A surface that mixes exposed hydrophobic groups with many carboxylates poses a double problem: a binder must cover the former without stranding the latter away from water or a countercharge. The target here is a translation initiation factor IF-2 domain-containing protein from Pentapetalae, and the binder is an 88-residue helical minibinder. All structures and binding outcomes below are computed predictions, not measurements.

Target sequence: MTPQPLKIRADVEMKCFQFDGVLHIKEAMRKAEAVGNKDCPVKIKLVAPPAYVLNTQTLDKEQGISILHNAIAACREEIQRHKGNLTVKEEPRVVSEKEERLLAEEFKKLGQENDEVSGDEDSEEEEDTGMGELDLENSGHVITD

Starting binder: SDDRYRFYEEIERENKEPLKELFRRLREMKEEYEEGGEFSEEEYKELRREMFRVAYELIKKRGDMSREEAYRLAYEMMFKMIQWVFLR

Modelled complex:
Amino acid sequence: MTPQPLKIRADVEMKCFQFDGVLHIKEAMRKAEAVGNKDCPVKIKLVAPPAYVLNTQTLDKEQGISILHNAIAACREEIQRHKGNLTVKEEPRVVSEKEERLLAEEFKKLGQENDEVSGDEDSEEEEDTGMGELDLENSGHVITD
Amino acid sequence: SDDRYRFYEEIERENKEPLKELFRRLREMKEEYEEGGEFSEEEYKELRREMFRVAYELIKKRGDMSREEAYRLAYEMMFKMIQWVFLR
């Protein structure tokens, strides 16, 4: 009788509003996944900006929780080097089959809605209207009040 | 809460045509990056400016809000769209 792997999940928010912030988030995600190994492979996926989920599977609950904590730390370290931030919304935890199914349904719904917007028909060219350079990122730090 | 996120989704869904070319160009940039590890900064800068402009117009049209609030929401909406394409 082979033990079934436990599924461990963590939920985080990640933001980086620098010019190439999306690339920094991508690198942070790669570094978080690099923390994983054959026994506890780590995956991180976008749920809906700014929300991301980290997952692993393991036969050892403590190992799985620990590796997700390490993955989060690696992710945070990388994004902080580029003036981003990571906030933990749900700490690493074992998720049940029922909870996983509910989350999968939510994730599927979000994916379908966004895919509809990204159609691929031919388009007209549009030019920059003089909004200015990415100075918006520099001034964007104080737009909200 | 995610009310602001649902607001952006509604705008995107209701305004597919204005956003279609922007998403196409984002997809091309993502593919270029995945293939070679980089993409044109000049093209990306131009695309971001256009995305912001379009987002701002759509948000102002829909909402009864101050100029400053619409500016902030447009910036966040632009970033959401980029993340959605690049990180999925």

## Variant 1: K45Y

Binder Lys45 lies in helix 3. Its partners are unknown, because the starting design cannot be placed reliably on the target. With K45Y, the predicted complex is about as tight as before. The aromatic side chain leaves the placement unresolved and is not kept.

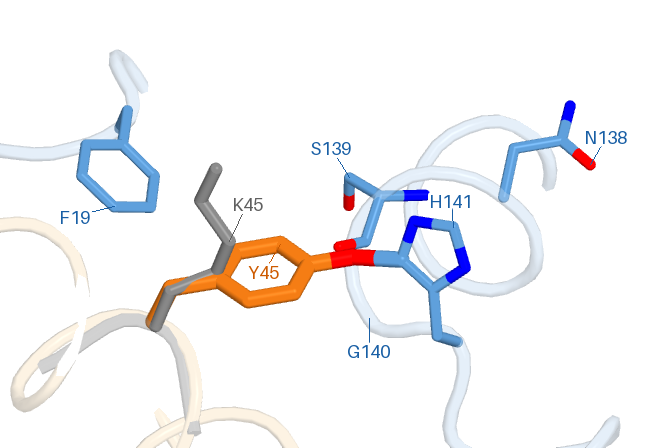
K45Y with target Phe19 and Asn138 to His141, showing the old side chain in gray, the new in orange and target residues in blue. Dashes in these pictures mark polar contacts in a single prediction; only those that persist from model to model count as bonds in the text.

## Variant 2: K20E

K20E reverses a charge in helix 2 of the starting design. The predicted outcome is essentially no change in affinity. Glu20 finds no lasting partner on the target, and lysine stays.

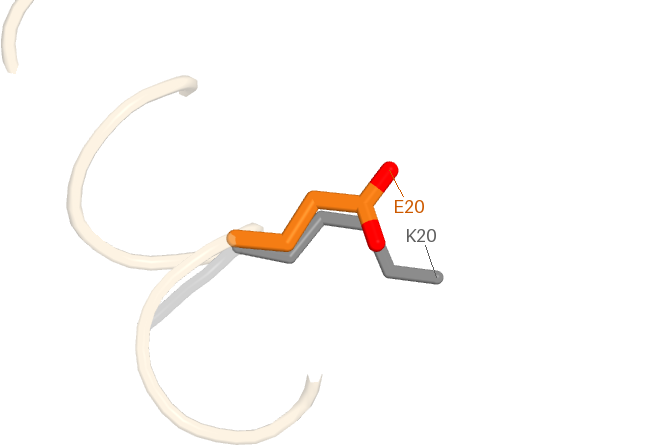
K20E, with no target residue near enough to draw.

## Variant 3: E21Y/F39S/W84R

These mutations replace binder Glu21 in helix 2, Phe39 in a loop and Trp84 in helix 4. Predicted affinity goes down, and the set is dropped. Losing two aromatic side chains may remove useful hydrophobic surface, but the binding mode remains uncertain and no single mutation can be blamed.

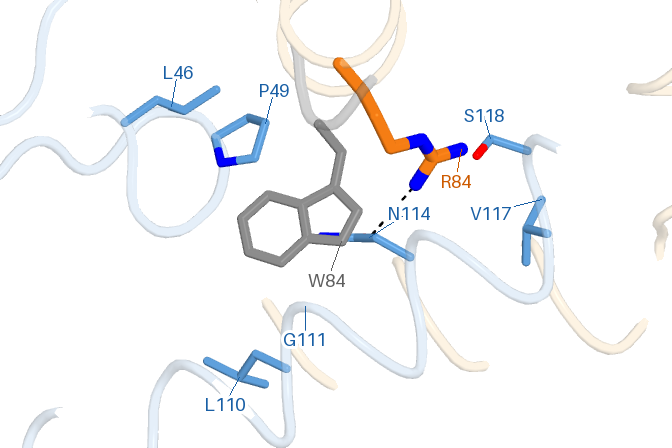
W84R with target residues including Leu46, Pro49 and Asn114.

## Variant 4: Y71M

Built from the starting design, Y71M exchanges a helix 4 ring for a flexible thioether. It is modelled as neither a stronger nor a weaker binder. Met71 makes no persistent contact with the target and is not retained.

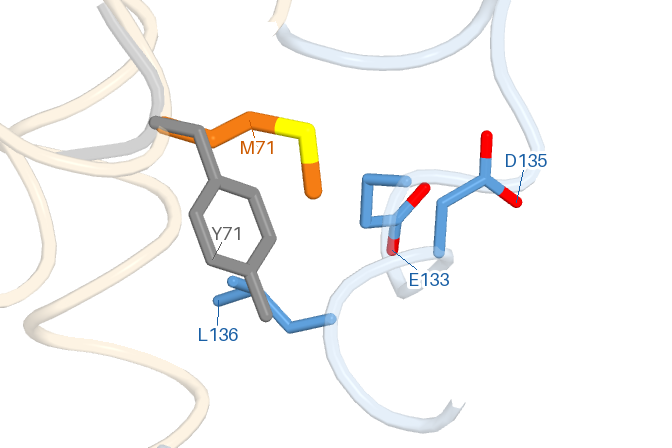
Y71M with target Glu133, Asp135 and Leu136.

## Variant 5: K16T/E21Y/Q83K

Binder Lys16 and Glu21 in helix 2 lose their charges, while Gln83 in helix 4 acquires one. By prediction this is probably a worse binder, and it is discarded. No dependable structure explains why. E21Y also appears in variant 3, but neither case isolates it.

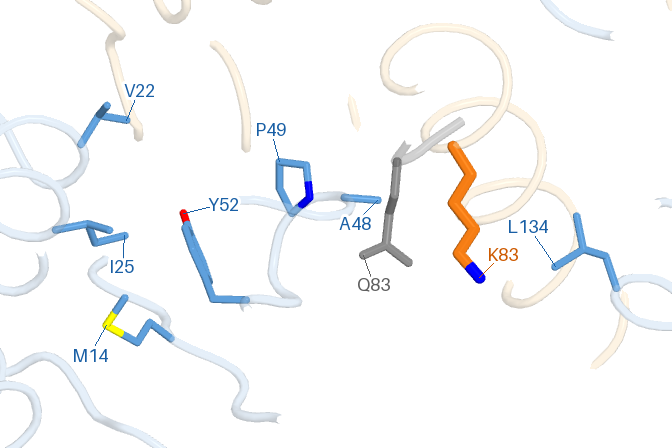
Q83K with target residues including Val22, Pro49 and Tyr52.

## Variant 6: K16N

K16N alone puts a short, neutral amide in helix 2. The modelled complex is likely no different in strength from the starting one. Its geometry is still undefined, and Lys16 stays.

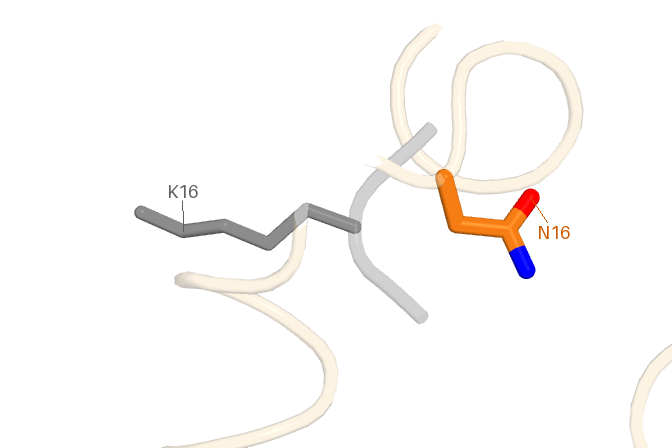
K16N, with no target residue within drawing range.

## Variant 7: R25L

R25L replaces a charged helix 2 side chain with a hydrophobic one. No appreciable change in affinity is predicted. Leu25 does not engage the target consistently, and the starting sequence remains the best design so far.

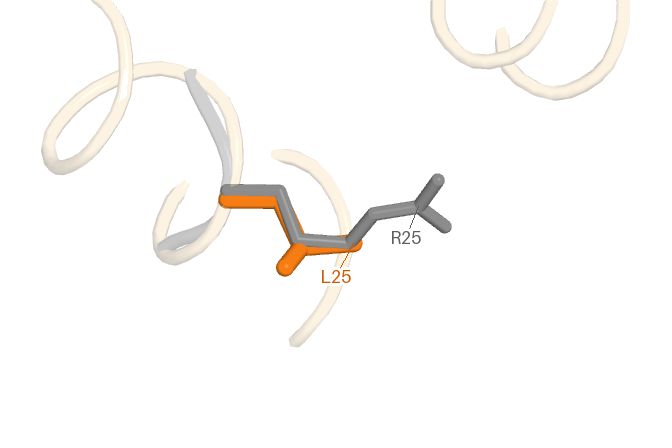
R25L, with no target residue close enough to show.

## Variant 8: E41R

E41R turns binder Glu41, in helix 3, from negative to positive. Predicted affinity rises sharply, and this becomes the best design so far.

The binder now has a defined position, with Arg41 resting against target Phe19 and forming a salt bridge to Asp20. A glutamate here would presumably repel Asp20, whereas arginine offers both a countercharge and a long stem to lay against the neighboring ring.

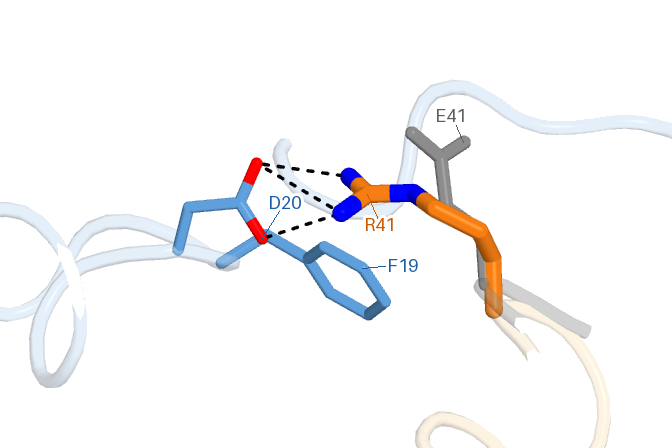
E41R with target Phe19 and Asp20.

## Variant 9: L87F

In the E41R design, binder Leu87 of helix 4 nestles among target Val22, Ile25, Lys26, Met29, Leu46 and Tyr52. The L87F variant built from it is predicted to be a far weaker binder. It can no longer be placed reliably, which suggests that the pocket accommodates a branched aliphatic group but not a larger, rigid ring. Leucine stays.

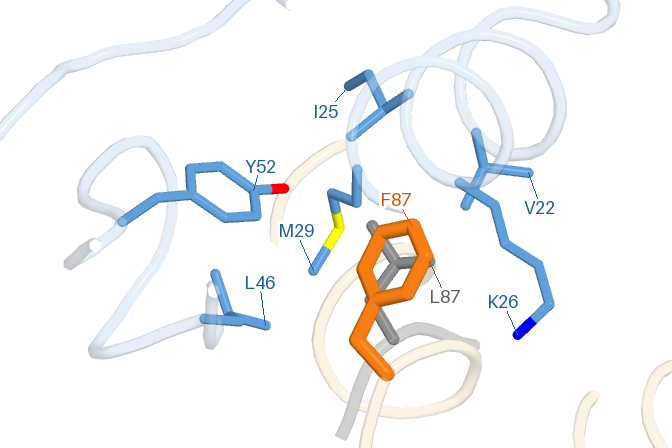
L87F with target Val22, Ile25, Lys26, Met29, Leu46 and Tyr52.

## Variant 10: E9L

Binder Glu9, in helix 1, only grazes target Lys108 and Asp115. E9L is expected to give a much better binder and is carried forward with E41R.

Leu9 lies against target Asn114 and Val117. The binder shifts, so that its Glu12 also meets Val117, while its Tyr5 touches target Pro49 and hydrogen-bonds to Asn114. Exchanging a carboxylate for a nonpolar group probably lets helix 1 settle against this acidic target helix.

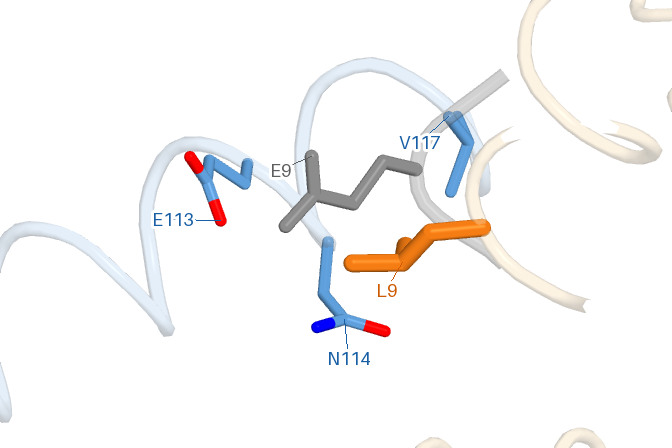
E9L with target Glu113, Asn114 and Val117.

## Variant 11: K20R/F23Y/K80Y

In binder helix 2, Lys20 has no regular partner and Phe23 touches target Ser118. In helix 4, Lys80 contacts target Pro49 and hydrogen-bonds to Asn114. The complex bearing K20R/F23Y/K80Y is predicted to be tighter, and all three mutations join the best design so far.

Arg20 forms a salt bridge with target Glu121, hydrogen-bonds to the Glu116 backbone and lies along Ser118 and Gly119. Tyr23 keeps the Ser118 contact and hydrogen-bonds to Asn114, while Tyr80 covers Pro49 and Pro50. Elsewhere, binder Arg13 pairs with target Glu113 and Glu116, and binder Arg88 hydrogen-bonds to the Gly111 backbone. Binder Tyr5 releases Pro49 and Asn114, and Leu87 leaves target Leu46. Better charge pairing and proline coverage plausibly outweigh these losses, but the credit belongs to the set.

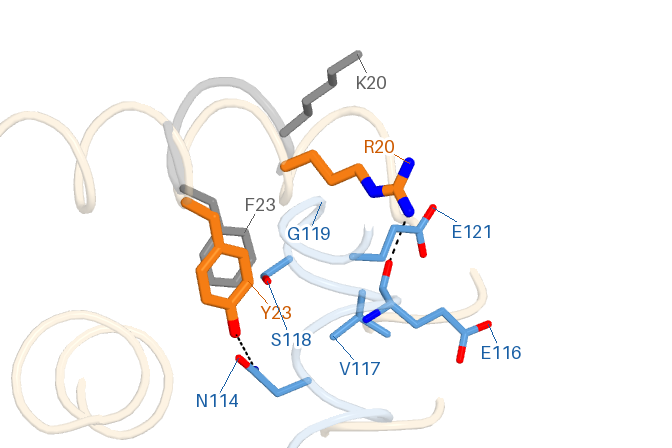
K20R and F23Y with target residues including Asn114, Glu116, Ser118 and Glu121.

## Variant 12: F79N

Binder Phe79, in helix 4, touches target Cys16, Phe17, Gly21 and Ile25. The predicted outcome of F79N is little change in affinity, so phenylalanine stays.

Asn79 retains only Phe17. As the binder moves, its Tyr23, Arg27 and Tyr80 reach target Val117, Gly119 and Phe17, respectively, while its Leu9 loses Val117 and its Lys16 loses Glu116. These gains and losses may roughly cancel.

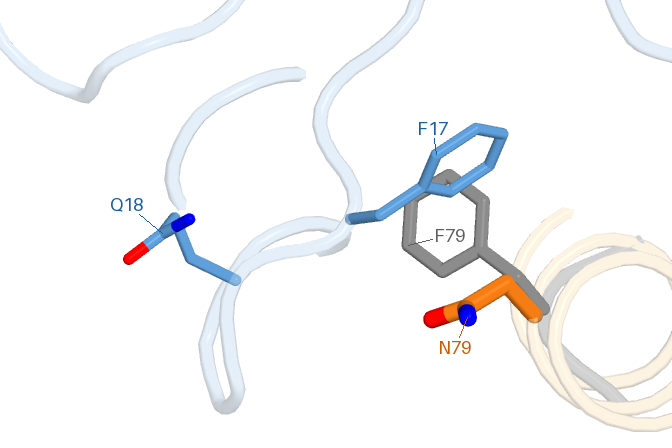
F79N with target Phe17 and Gln18.

## Variant 13: E12V

Binder Glu12, in helix 1, leans on target Val117. With E12V, computed affinity falls, and the mutation is rejected.

Val12 still touches Val117, but the binder shifts. Its Leu9 trades target Glu113 and Val117 for Asn114, and its Tyr5 trades Leu110 for Pro49 and Asn114. The β-branched side chain may disturb the seating of helix 1, however attractive a valine pair looks locally.

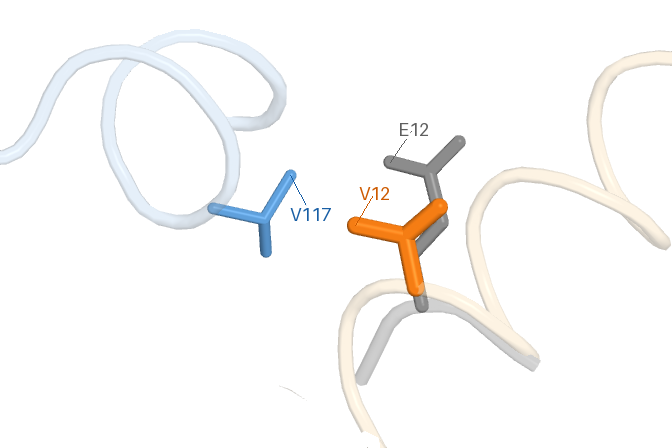
E12V with target Val117.

## Variant 14: F39L

Binder Phe39 rests on target Leu23 from a loop. Built from the best design so far, F39L is predicted to bind neither more strongly nor more weakly and is not adopted. Leu39 only brushes Leu23, while binder Phe79 gains target Val22. Close packing from this loop appears dispensable.

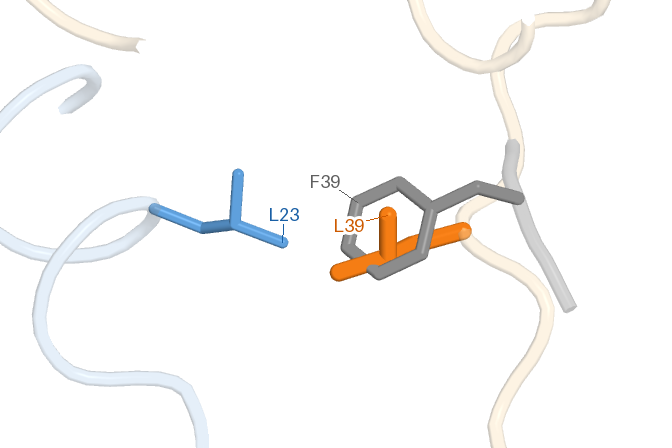
F39L with target Leu23.

## Variant 15: R41K

Binder Arg41, in helix 3, contacts target Phe19 and pairs with Asp20. R41K is probably neutral for predicted binding, and arginine is retained. Lys41 reproduces these interactions, suggesting that a positive charge on a long stem matters more than the guanidinium group itself.

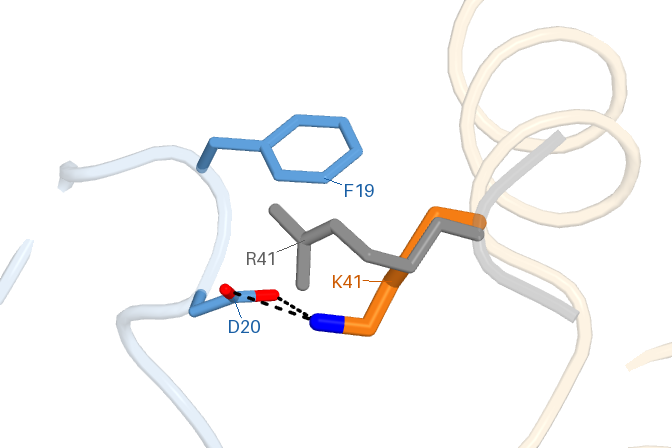
R41K with target Phe19 and Asp20.

## Variant 16: Y5F

Binder Tyr5, in helix 1, touches target Ala48 and Leu110 and hydrogen-bonds to Glu113. The modelled complex with Y5F is likely looser, so tyrosine stays.

Phe5 sits on Ala48 and Pro49 without that hydrogen bond. The binder shifts, its Leu9 moves from target Val117 to Asn114, and its Arg13 and Lys16 lose their salt bridges to Glu116. The hydroxyl seems to hold helix 1 in register.

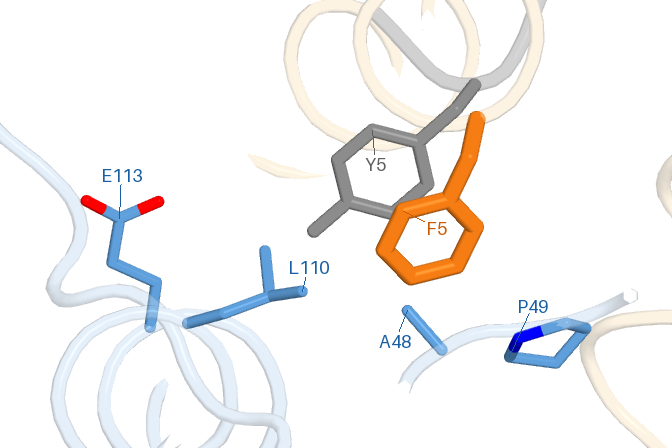
Y5F with target Ala48, Pro49, Leu110 and Glu113.

## Variant 17: K16R

Binder Lys16, in helix 2, lies against target Glu116 and forms a salt bridge with it. The predicted outcome of K16R is a large loss of affinity, and lysine is kept.

Arg16 instead pairs with target Asp120 and touches Val117. In the shifted complex, binder Leu9 loses Glu113 and Val117, Tyr5 moves from target Leu110 to Pro49, and Arg88 gains target Leu46. The switch of acidic partner may pull the interface out of alignment. K16N was presumably neutral because the starting design had no settled interface to disturb.

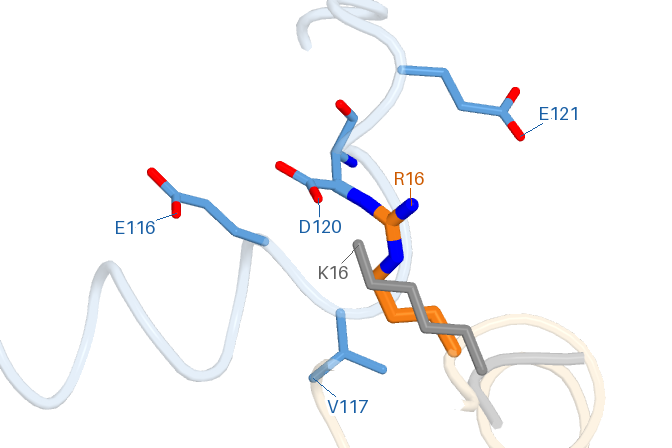
K16R with target Glu116, Val117, Asp120 and Glu121.

## What the target favors

The best design overall is variant 11, which carries E9L/K20R/F23Y/E41R/K80Y and is predicted to bind far better than the start, through a well-defined interface.

Final binder: SDDRYRFYLEIERENKEPLRELYRRLREMKEEYEEGGEFSREEYKELRREMFRVAYELIKKRGDMSREEAYRLAYEMMFYMIQWVFLR

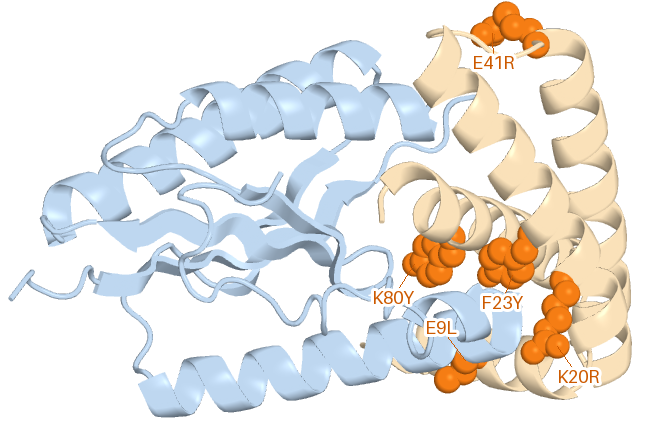
The final complex, with the target pale blue, the binder pale orange and side chains that differ from the start as orange spheres.

At target Phe19 and Asp20, the predictions favor a long, positive side chain at binder position 41, either arginine or lysine. The hydrophobic surface around target Val22, Ile25 and Pro49 takes binder helix 4, with leucine at 87 and further packing from Tyr80 and Trp84, whose individual contributions are untested. Binder positions 39 and 79 tolerate the smaller leucine and asparagine, respectively.

Along the target's acidic stretch from Glu113 to Glu121, the favored binder presents tyrosine at 5, leucine at 9, glutamate rather than valine at 12, and lysine at 16, supported by Arg13, Arg20 and Tyr23.

The predictions argue against glutamate at binder positions 9 and 41, and against assuming that conservative mutations are safe. Phenylalanine at 5 or 87 and arginine at 16 each resemble the residue they replace, yet each weakens predicted binding.